Target, shikimate kinase from Heyndrickxia: MNKRIYLTGFMGAGKTTVGHALASLLGSAATDLDRWIEDEEGMPPAAIFAVKGEAYFRRKETEMLKRAASLAGVIMTGGGIVMREENACLLKRDGVTVFLDCDPEILVSRIQNDPSRPVATGRTKEEIIALYKKRRPFYLSCADLVIDTTGKSVAEIVAEISGRIKTEAFGYTGACKDGGANVDK

Starting design, a 68-residue minibinder: MSKEEREYREWLVKELIKYMYKKHKDSEFPNPEEYKKIKKWEKYLLKNLDNDEIFKNVERFLRFPVEL

A model of the two together, with the target as the first chain:
């Protein structure tokens, strides 16, 4: 695979699961940008946010996105990455950006039912939906492809992404074939 | 700082550390050294209970982790 495929979308959209499955189908690497930040900082994202603040985390996000230009394959991005204009510009010009769109009611259900989430601080359905609505125009603005994931299996989503990439012009000369090399670069 | 505020912030630390442990435990590659790092962050936070900026960040994160 000679090109990068960025996955964007809100928390609960399935970026990690879809990203790994897509990378497997394409025979490429899968890189989780939040995990890469964690490895570089020696701190989980939660600790970075708590100790160094949101502005620091967003700056590291931009730094790692710039470095992603040296990577190939599928790159899973954090849910807030599109909100910074510099990141949006990078996503629009470098690689193919796929927005995993989903019915906000389904996203809220996944977020509120996640046993790893802190339950004691309280979150309302309305607050989660408001954040999604704030971000969705930015996801759309950055996207080369928009995939509605509502009611679809991971296999269906991955097949749709792969098919859309093969049939649409995105400014690169090769598509990754199953098990093959990109000879058009 | 009042007794109540100190107890609240200690509770916030416990919740953040539980979150970090659960995220690491559920990861594909659990690593004993990561648990040591999480414990180091717990100790740091408990030593800094009077730092309003840190605890505004912790409270914001725990209320809305989806902002990441």
């Amino acid at each position: 695979m000679n090109k990068r495929i960025y996955l964007t979308g809100f928390m609960g959209a399935g970026k990690t699961t879809v990203g790994h499955a897509l990378a497997s189908l394409l025979g490429s690497a899968a890189t989780d940008l939040d995990r890469w930040i964690e490895d570089e900082e020696g701190m989980p994202p939660a600790a970075i946010f708590a100790v160094k603040g949101e502005a620091y985390f967003r700056r590291k996000e931009t730094e790692m996105l710039k470095r992603a230009a040296s990577l190939a394959g599928v790159i899973m991005t954090g849910g807030g990455i599109v909100m910074r204009e510099e990141n949006a510009c990078l996503l629009k010009r470098d690689g193919v950006t796929v927005f995993l769109d989903c019915d906000p009611e389904i996203l809220v259900s996944r977020i509120q039912n996640d046993p790893s989430r802190p339950v004691a601080t309280g979150r309302t359905k309305e607050e989660i939906i408001a954040l999604y609505k704030k971000r969705r125009p930015f996801y759309l603005s950055c996207a080369d492809l928009v995939i509605d994931t509502t009611g679809k299996s991971v296999a269906e989503i991955v097949a749709e992404i792969s098919g859309r990439i093969k049939t649409e012009a995105f400014g690169y000369t090769g598509a990754c074939k199953d098990g093959g090399a990109n000879v058009d670069k | 700082m009042s007794k109540e505020e100190r107890e609240y912030r200690e509770w916030l630390v416990k919740e953040l550390i539980k979150y970090m442990y659960k995220k690491h435990k559920d990861s594909e590659f659990p690593n004993p050294e990561e648990y040591k790092k999480i414990k180091k962050w717990e100790k740091y936070l408990l030593k800094n209970l009077d730092n309003d900026e840190i605890f505004k960040n912790v409270e914001r994160f725990l209320r809305f982790p989806v902002e990441l």

The binder's three helices gathered around a largely nonpolar stretch of the target, from Met43 to Val51, and also met the target loop bearing Ser116, Pro118 and Thr121. Its C-terminal tail reached into a site bordered by target Phe10, Met11, Arg58, Gly79, Gly80 and Arg135. Nothing described here was measured: all structures and outcomes were computed.

Each step mutated the parent, the best design up to that point, and mutations were carried forward only when predicted to improve on it.

## Step 1: M20Q/F61T

Binder Met20, in helix 1, lay against target Pro44, Ala46 and Ala47, while binder Phe61, in helix 3, covered target Ala46 and Phe49. In prediction, the M20Q/F61T variant looked like a worse binder than the parent. It could not be placed reliably on the target. Putting two polar side chains over a nonpolar patch probably undermined the interface, though neither mutation could be blamed individually.

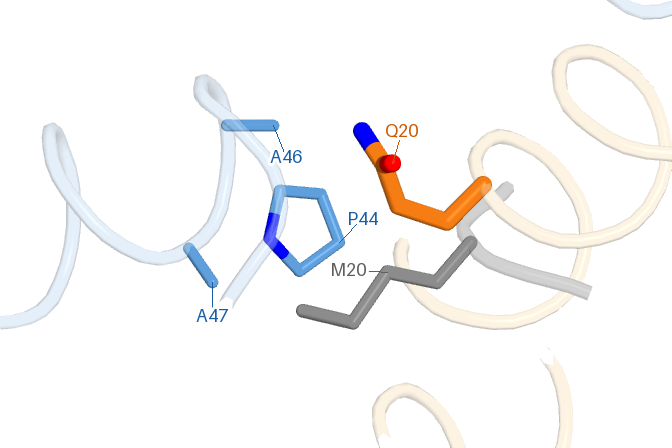
M20Q beside target Pro44, Ala46 and Ala47, with the old side chain in gray, the new one in orange and target residues in blue. Dashes in these pictures mark polar contacts in a single prediction; some don't hold up in repeat predictions, and the text doesn't count them.

## Step 2: L68V

The binder's terminal Leu68 nestled against target Pro45, Phe49 and Phe57, and its backbone hydrogen-bonded to target Arg58, Gly79 and Gly80. The prediction was that L68V, if adopted, would match the parent as a binder. Valine kept both phenylalanines and the Arg58 bond but lost the proline and the glycines, and several contacts around target Pro118 changed. A smaller aliphatic group apparently sufficed against the aromatic rings.

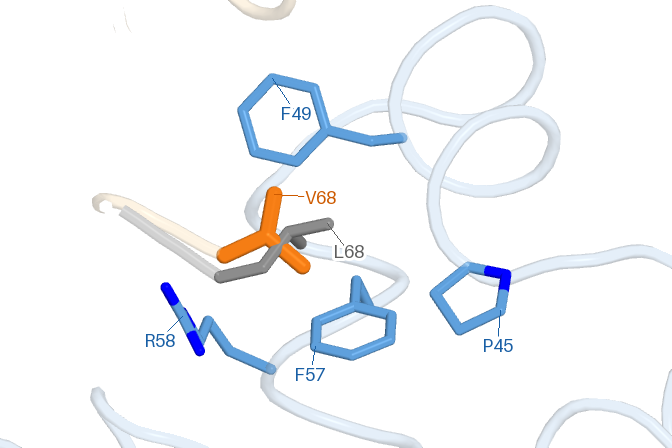
L68V among target Pro45, Phe49, Phe57 and Arg58.

## Step 3: R63L

Binder Arg63, in helix 3, formed a hydrogen bond to target Thr121 through its backbone. In this binder, R63L did not alter predicted binding. Leucine only grazed target Thr121 and Arg123, and binder Trp11 left target Ala120. Neither the arginine's charge nor its backbone bond seemed to contribute much.

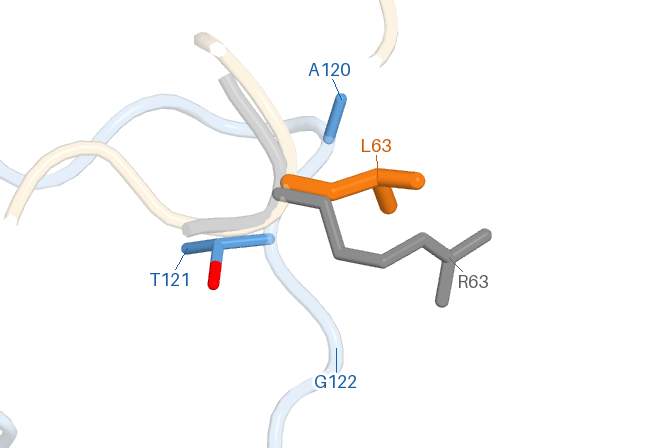
R63L near target Ala120, Thr121 and Gly122.

## Step 4: K23T/L45M

Binder Lys23, in helix 1, had no lasting partner on the target, and binder Leu45, in helix 2, merely brushed target Val51. Predicted affinity under K23T/L45M was retained from the parent. Threonine likewise found no partner, and methionine skimmed target Ala50, suggesting that both positions were peripheral. Target Glu38 gained a hydrogen bond from binder His24 and was no longer close to the like charge of binder Glu34, without evident benefit.

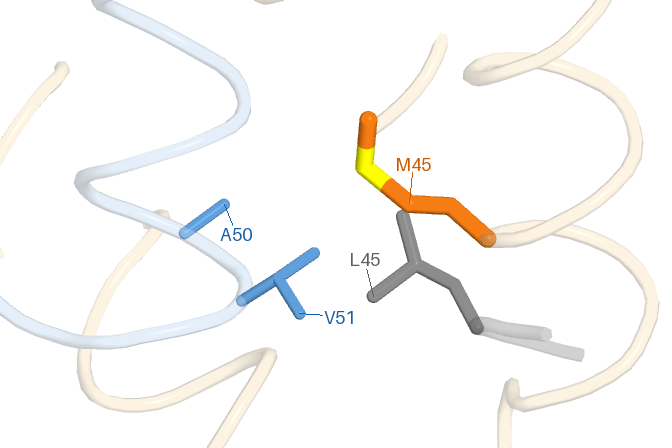
L45M beside target Ala50 and Val51.

## Step 5: K22E

Binder Lys22, in helix 1, rested against target Ser116. With K22E introduced, the computed affinity held steady. Glutamate met the same serine, although the backbone bond from binder Arg63 to target Thr121 disappeared. The contact with the serine seemed indifferent to the sign of the charge.

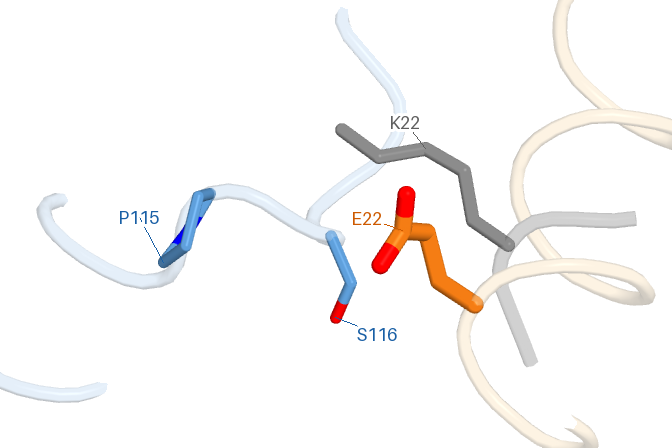
K22E next to target Pro115 and Ser116.

## Step 6: R63H

This mutation put histidine in place of binder Arg63, whose backbone bonded to target Thr121. As modelled, the R63H variant looked like neither a better nor a worse binder than the parent. Histidine gave up that bond and leaned on target Arg123. Together with R63L, this suggested a position tolerant of quite different side chains.

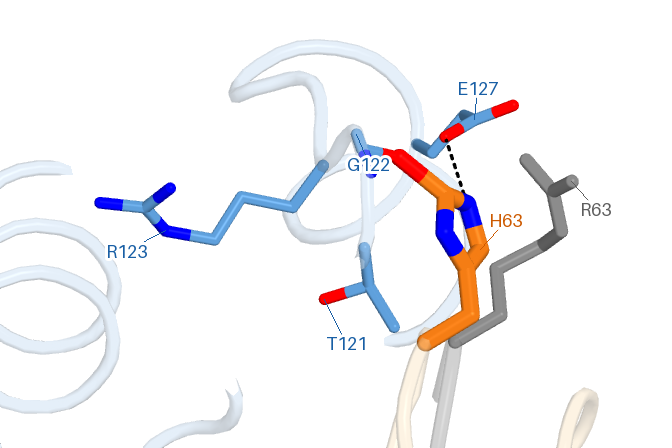
R63H with target Thr121, Gly122, Arg123 and Glu127.

## Step 7: L62I/F64W

In helix 3, binder Leu62 touched target Pro118 and made a backbone hydrogen bond to target Thr121, while binder Phe64 scarcely reached target Glu127 and Ile128. A binder carrying L62I/F64W was expected to equal the parent. Tryptophan settled against target Glu127 and Leu131, but isoleucine kept only a faint touch on Thr121, and binder Arg63, Pro65 and Val66 each lost a contact. The larger ring's gains may have been offset by the losses around it.

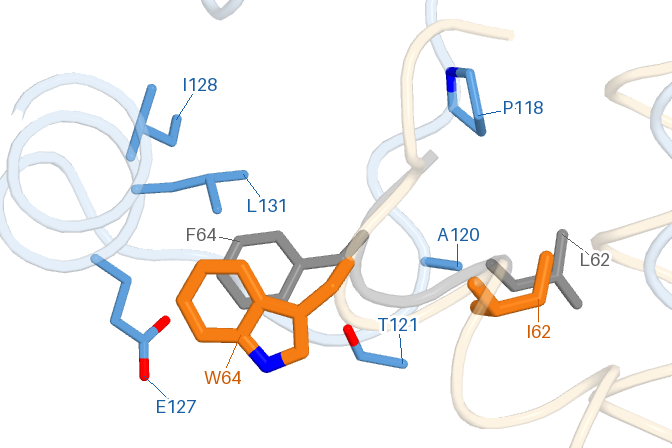
L62I/F64W with target Pro118, Ala120, Thr121, Glu127, Ile128 and Leu131.

## Step 8: F64E/P65S

Binder Phe64, marginally in touch with target Glu127 and Ile128, was mutated together with binder Pro65, which began the tail and sat on target Pro118. In this binder, F64E/P65S boosted predicted binding, and the variant became the parent.

Both new residues engaged target Arg123, glutamate through a backbone hydrogen bond and serine through packing. Backbone bonds were lost from binder Arg63, Glu67 and Leu68 to target Thr121, Arg135 and Arg58, respectively. An acid may have suited the arginine's surroundings better than a poorly buried ring, or removing proline may have let the tail resettle. The two contributions could not be separated.

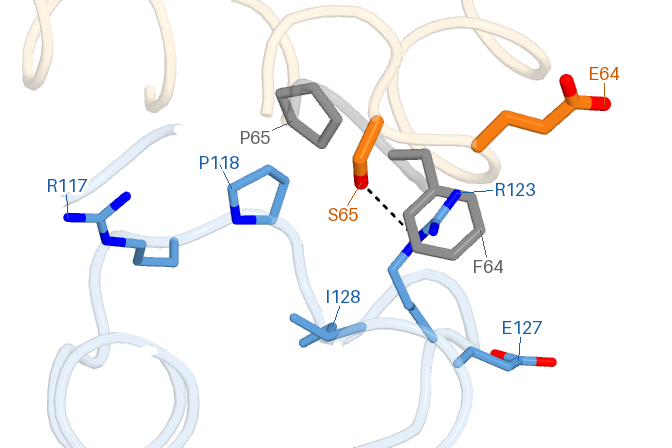
F64E/P65S with target Arg117, Pro118, Arg123, Glu127 and Ile128.

## Step 9: K37R

Binder Lys37, in helix 2, made no persistent contact with the target. Predicted affinity improved over the parent, and K37R was carried forward. Arginine formed salt bridges with target Glu38 and Asp39 and lay along target Glu38 and Pro44. Since the charge was unchanged, the gain probably came from the reach and breadth of the guanidinium group, which can engage neighboring carboxylates together.

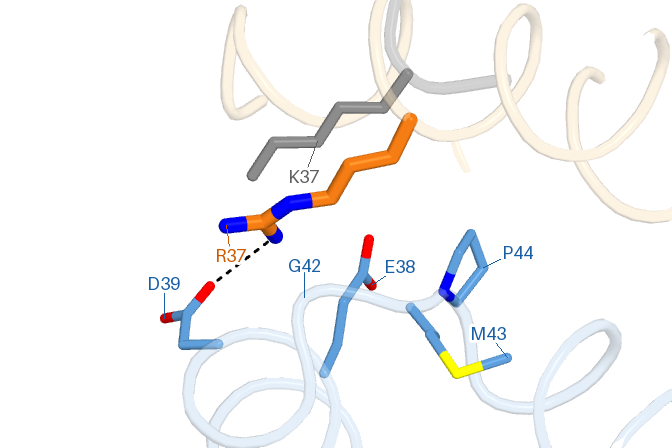
K37R facing target Glu38, Asp39, Gly42, Met43 and Pro44.

## Step 10: E67D

In this parent, Glu67 of the binder's tail made only glancing contact with target Phe10 and Met11. With E67D introduced, the modelled affinity rose, and the mutation was kept.

Aspartate fitted against target Phe10, Met11 and Gly79 and hydrogen-bonded to the Met11 backbone. It also held target Arg135 by both a salt bridge and a backbone hydrogen bond. Farther away, binder Asn31 gained a hydrogen bond to target Asp39, while binder Met20 left target Ala47. Shortening the side chain by one methylene probably placed the carboxylate where backbone and arginine could both satisfy it.

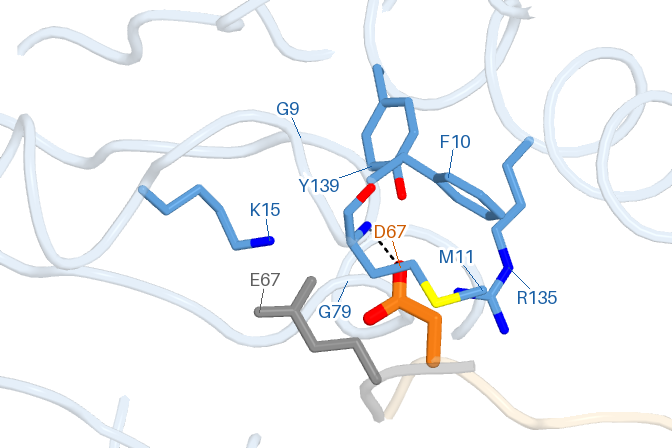
E67D among target Gly9, Phe10, Met11, Lys15, Gly79, Arg135 and Tyr139.

## Step 11: K22Q

Binder Lys22, still resting on target Ser116, was changed to glutamine. The K22Q variant was predicted to be a worse binder than the parent. Glutamine moved to target Asp114 and Arg117. Binder Met20 regained target Ala47, but binder Glu28 lost its hydrogen bond to target Thr17, and binder Phe29 came off target Thr16. Because glutamate had been tolerated here in an earlier parent, these rearrangements were a likelier cause than the loss of positive charge.

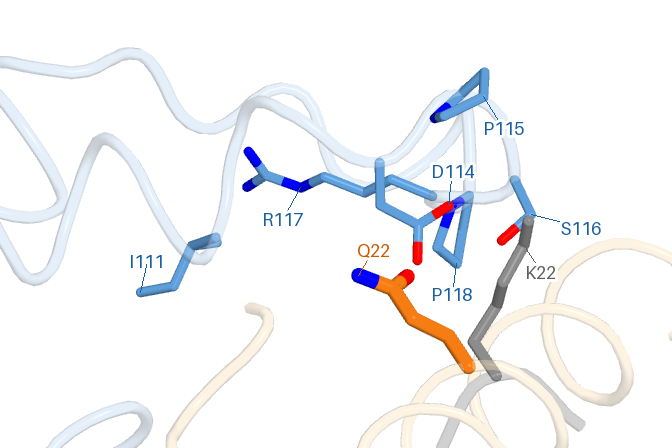
K22Q near target Ile111 and Asp114 through Pro118.

## Step 12: L16W

Binder Leu16, in helix 1, lay just within reach of target Ala46 and Ala50. Had L16W been adopted, the parent would have been by far the better binder, according to the prediction. Tryptophan pressed on target Ala46 and Ala47 and hydrogen-bonded to the Ala46 backbone, but the binder shifted on the target. Its Glu28 and Phe29 lost their hold on target Thr16, Thr17 and His20. The indole was probably too bulky to fit without displacing the rest of the interface.

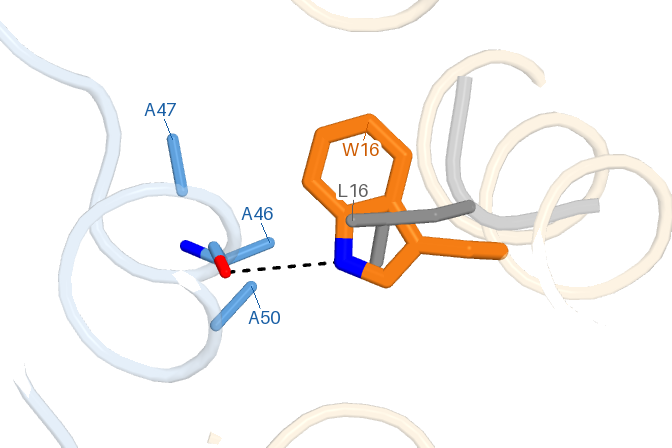
L16W against target Ala46, Ala47 and Ala50.

## Step 13: D67S

Serine replaced binder Asp67, which contacted target Phe10, Met11 and Gly79 and paired with target Arg135. In this binder, D67S reduced predicted binding. Serine made only backbone hydrogen bonds, to target Arg58 and Arg135. Binder Phe29 and Leu68 also lost some packing, and new contacts along helix 1 did not compensate. Taken with E67D, this implied that the site favored a carboxylate on a short side chain.

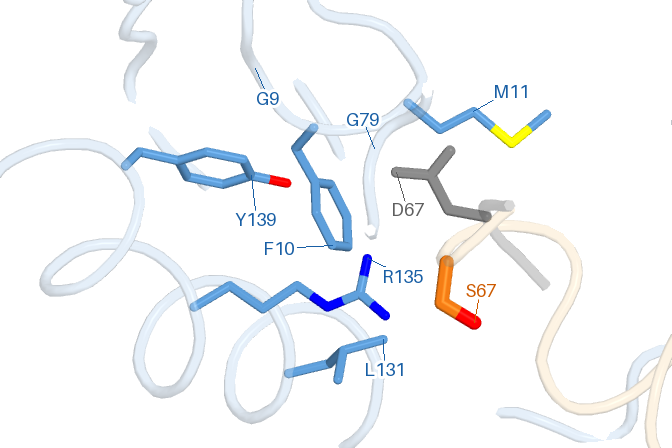
D67S among target Gly9, Phe10, Met11, Gly79, Leu131, Arg135 and Tyr139.

## Step 14: I54E

Binder Ile54, in helix 3, lightly touched target Ala50 and Val51. Under I54E, computed affinity was greatly diminished relative to the parent. The glutamate lay against target Val51, and binder Phe29 lost a backbone bond to target Arg35, although binder Trp11 and Val66 gained packing. The contacts alone hardly explained so large an effect. Burying a charge beside nonpolar groups, or disturbing the binder's own helical packing, may have been responsible.

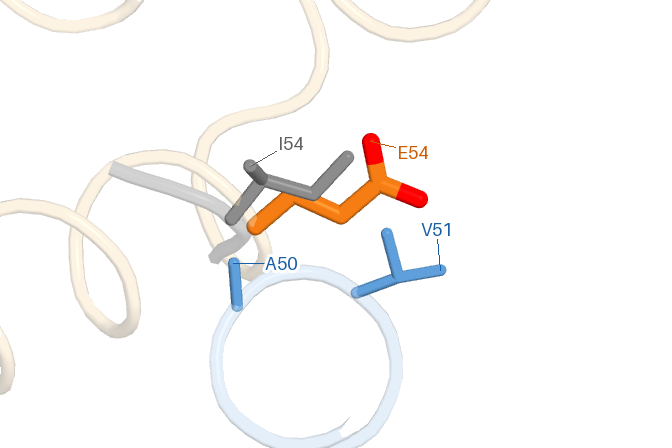
I54E beside target Ala50 and Val51.

## Step 15: K22Q/W41S

Binder Lys22 touched target Ser116. Binder Trp41, in helix 2, covered target Met43, Ala47 and Val51 and hydrogen-bonded to the backbone of target Gly42. With K22Q/W41S introduced, predicted affinity rose, and both mutations entered the parent.

Glutamine now rested on target Pro115 and Ser116, serine only skimmed target Pro44 and Ala47, and binder Met20 recovered Ala47. K22Q alone had fared worse in the same parent, so W41S made the difference, at least alongside glutamine. The contacts did not explain why shedding a well-connected ring helped; perhaps it let the helices seat more comfortably.

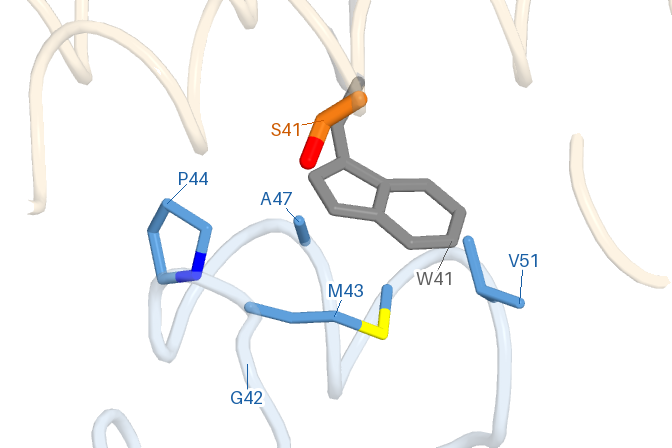
W41S with target Gly42, Met43, Pro44, Ala47 and Val51.

## Step 16: S27D/V66M

Neither binder Ser27, in the loop after helix 1, nor binder Val66, in the tail, had a stable target contact in this parent. In prediction, the S27D/V66M variant looked neither better nor worse as a binder, and it was not kept. Aspartate formed a salt bridge with target Arg35 and methionine reached target Pro118, while binder Asn57 lost contact with target Phe49. The new contacts may have only repaid the cost of ordering and desolvating loop residues.

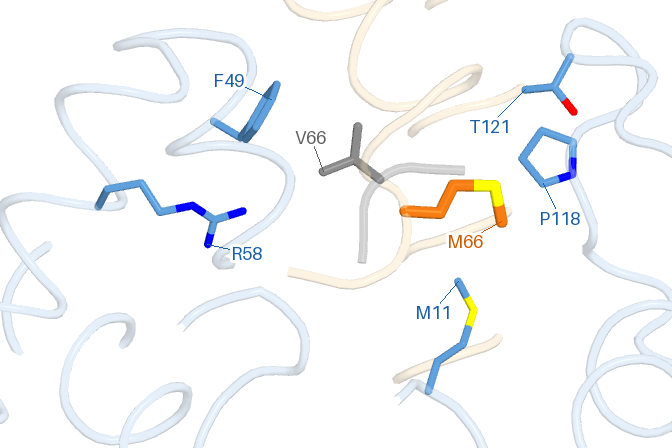
V66M with target Met11, Phe49, Arg58, Pro118 and Thr121.

## The resulting design

The best design carried K22Q/K37R/W41S/F64E/P65S/E67D. It was predicted to bind far better than the starting design, and its interface was modelled with confidence.

Its sequence: MSKEEREYREWLVKELIKYMYQKHKDSEFPNPEEYKRIKKSEKYLLKNLDNDEIFKNVERFLRESVDL

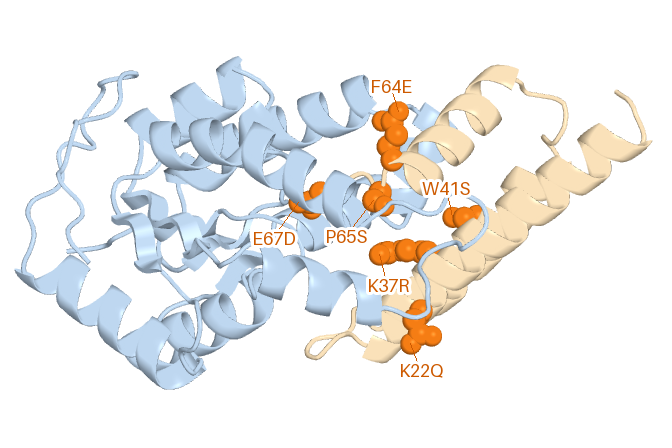
The whole final complex, with the target in pale blue, the binder in pale orange and the side chains that differ from the start as orange spheres.

The predictions favored a nonpolar center, with binder Met20, Tyr44, Val58 and Phe61 over target Pro44 to Val51, and an aliphatic residue at binder position 68 against target Phe49 and Phe57. Around this they favored charges of the right reach: arginine at binder position 37 for target Glu38 and Asp39, and aspartate, over glutamate or serine, at position 67 for target Met11 and Arg135. Binder Glu64 and Ser65 were favored as a pair near target Arg123, as was a small Ser41 together with Gln22. The loop contacts of binder Glu28 and Phe29 seemed worth preserving, since several poorer variants lost some of them, whereas binder position 63 was permissive.

The predictions disfavored making binder positions 20 and 61 polar together, placing a bulky ring at 16 or an acid at 54, and introducing Gln22 while Trp41 remained. Added contacts were not enough in themselves, and were best avoided where they pushed the rest of the interface out of place.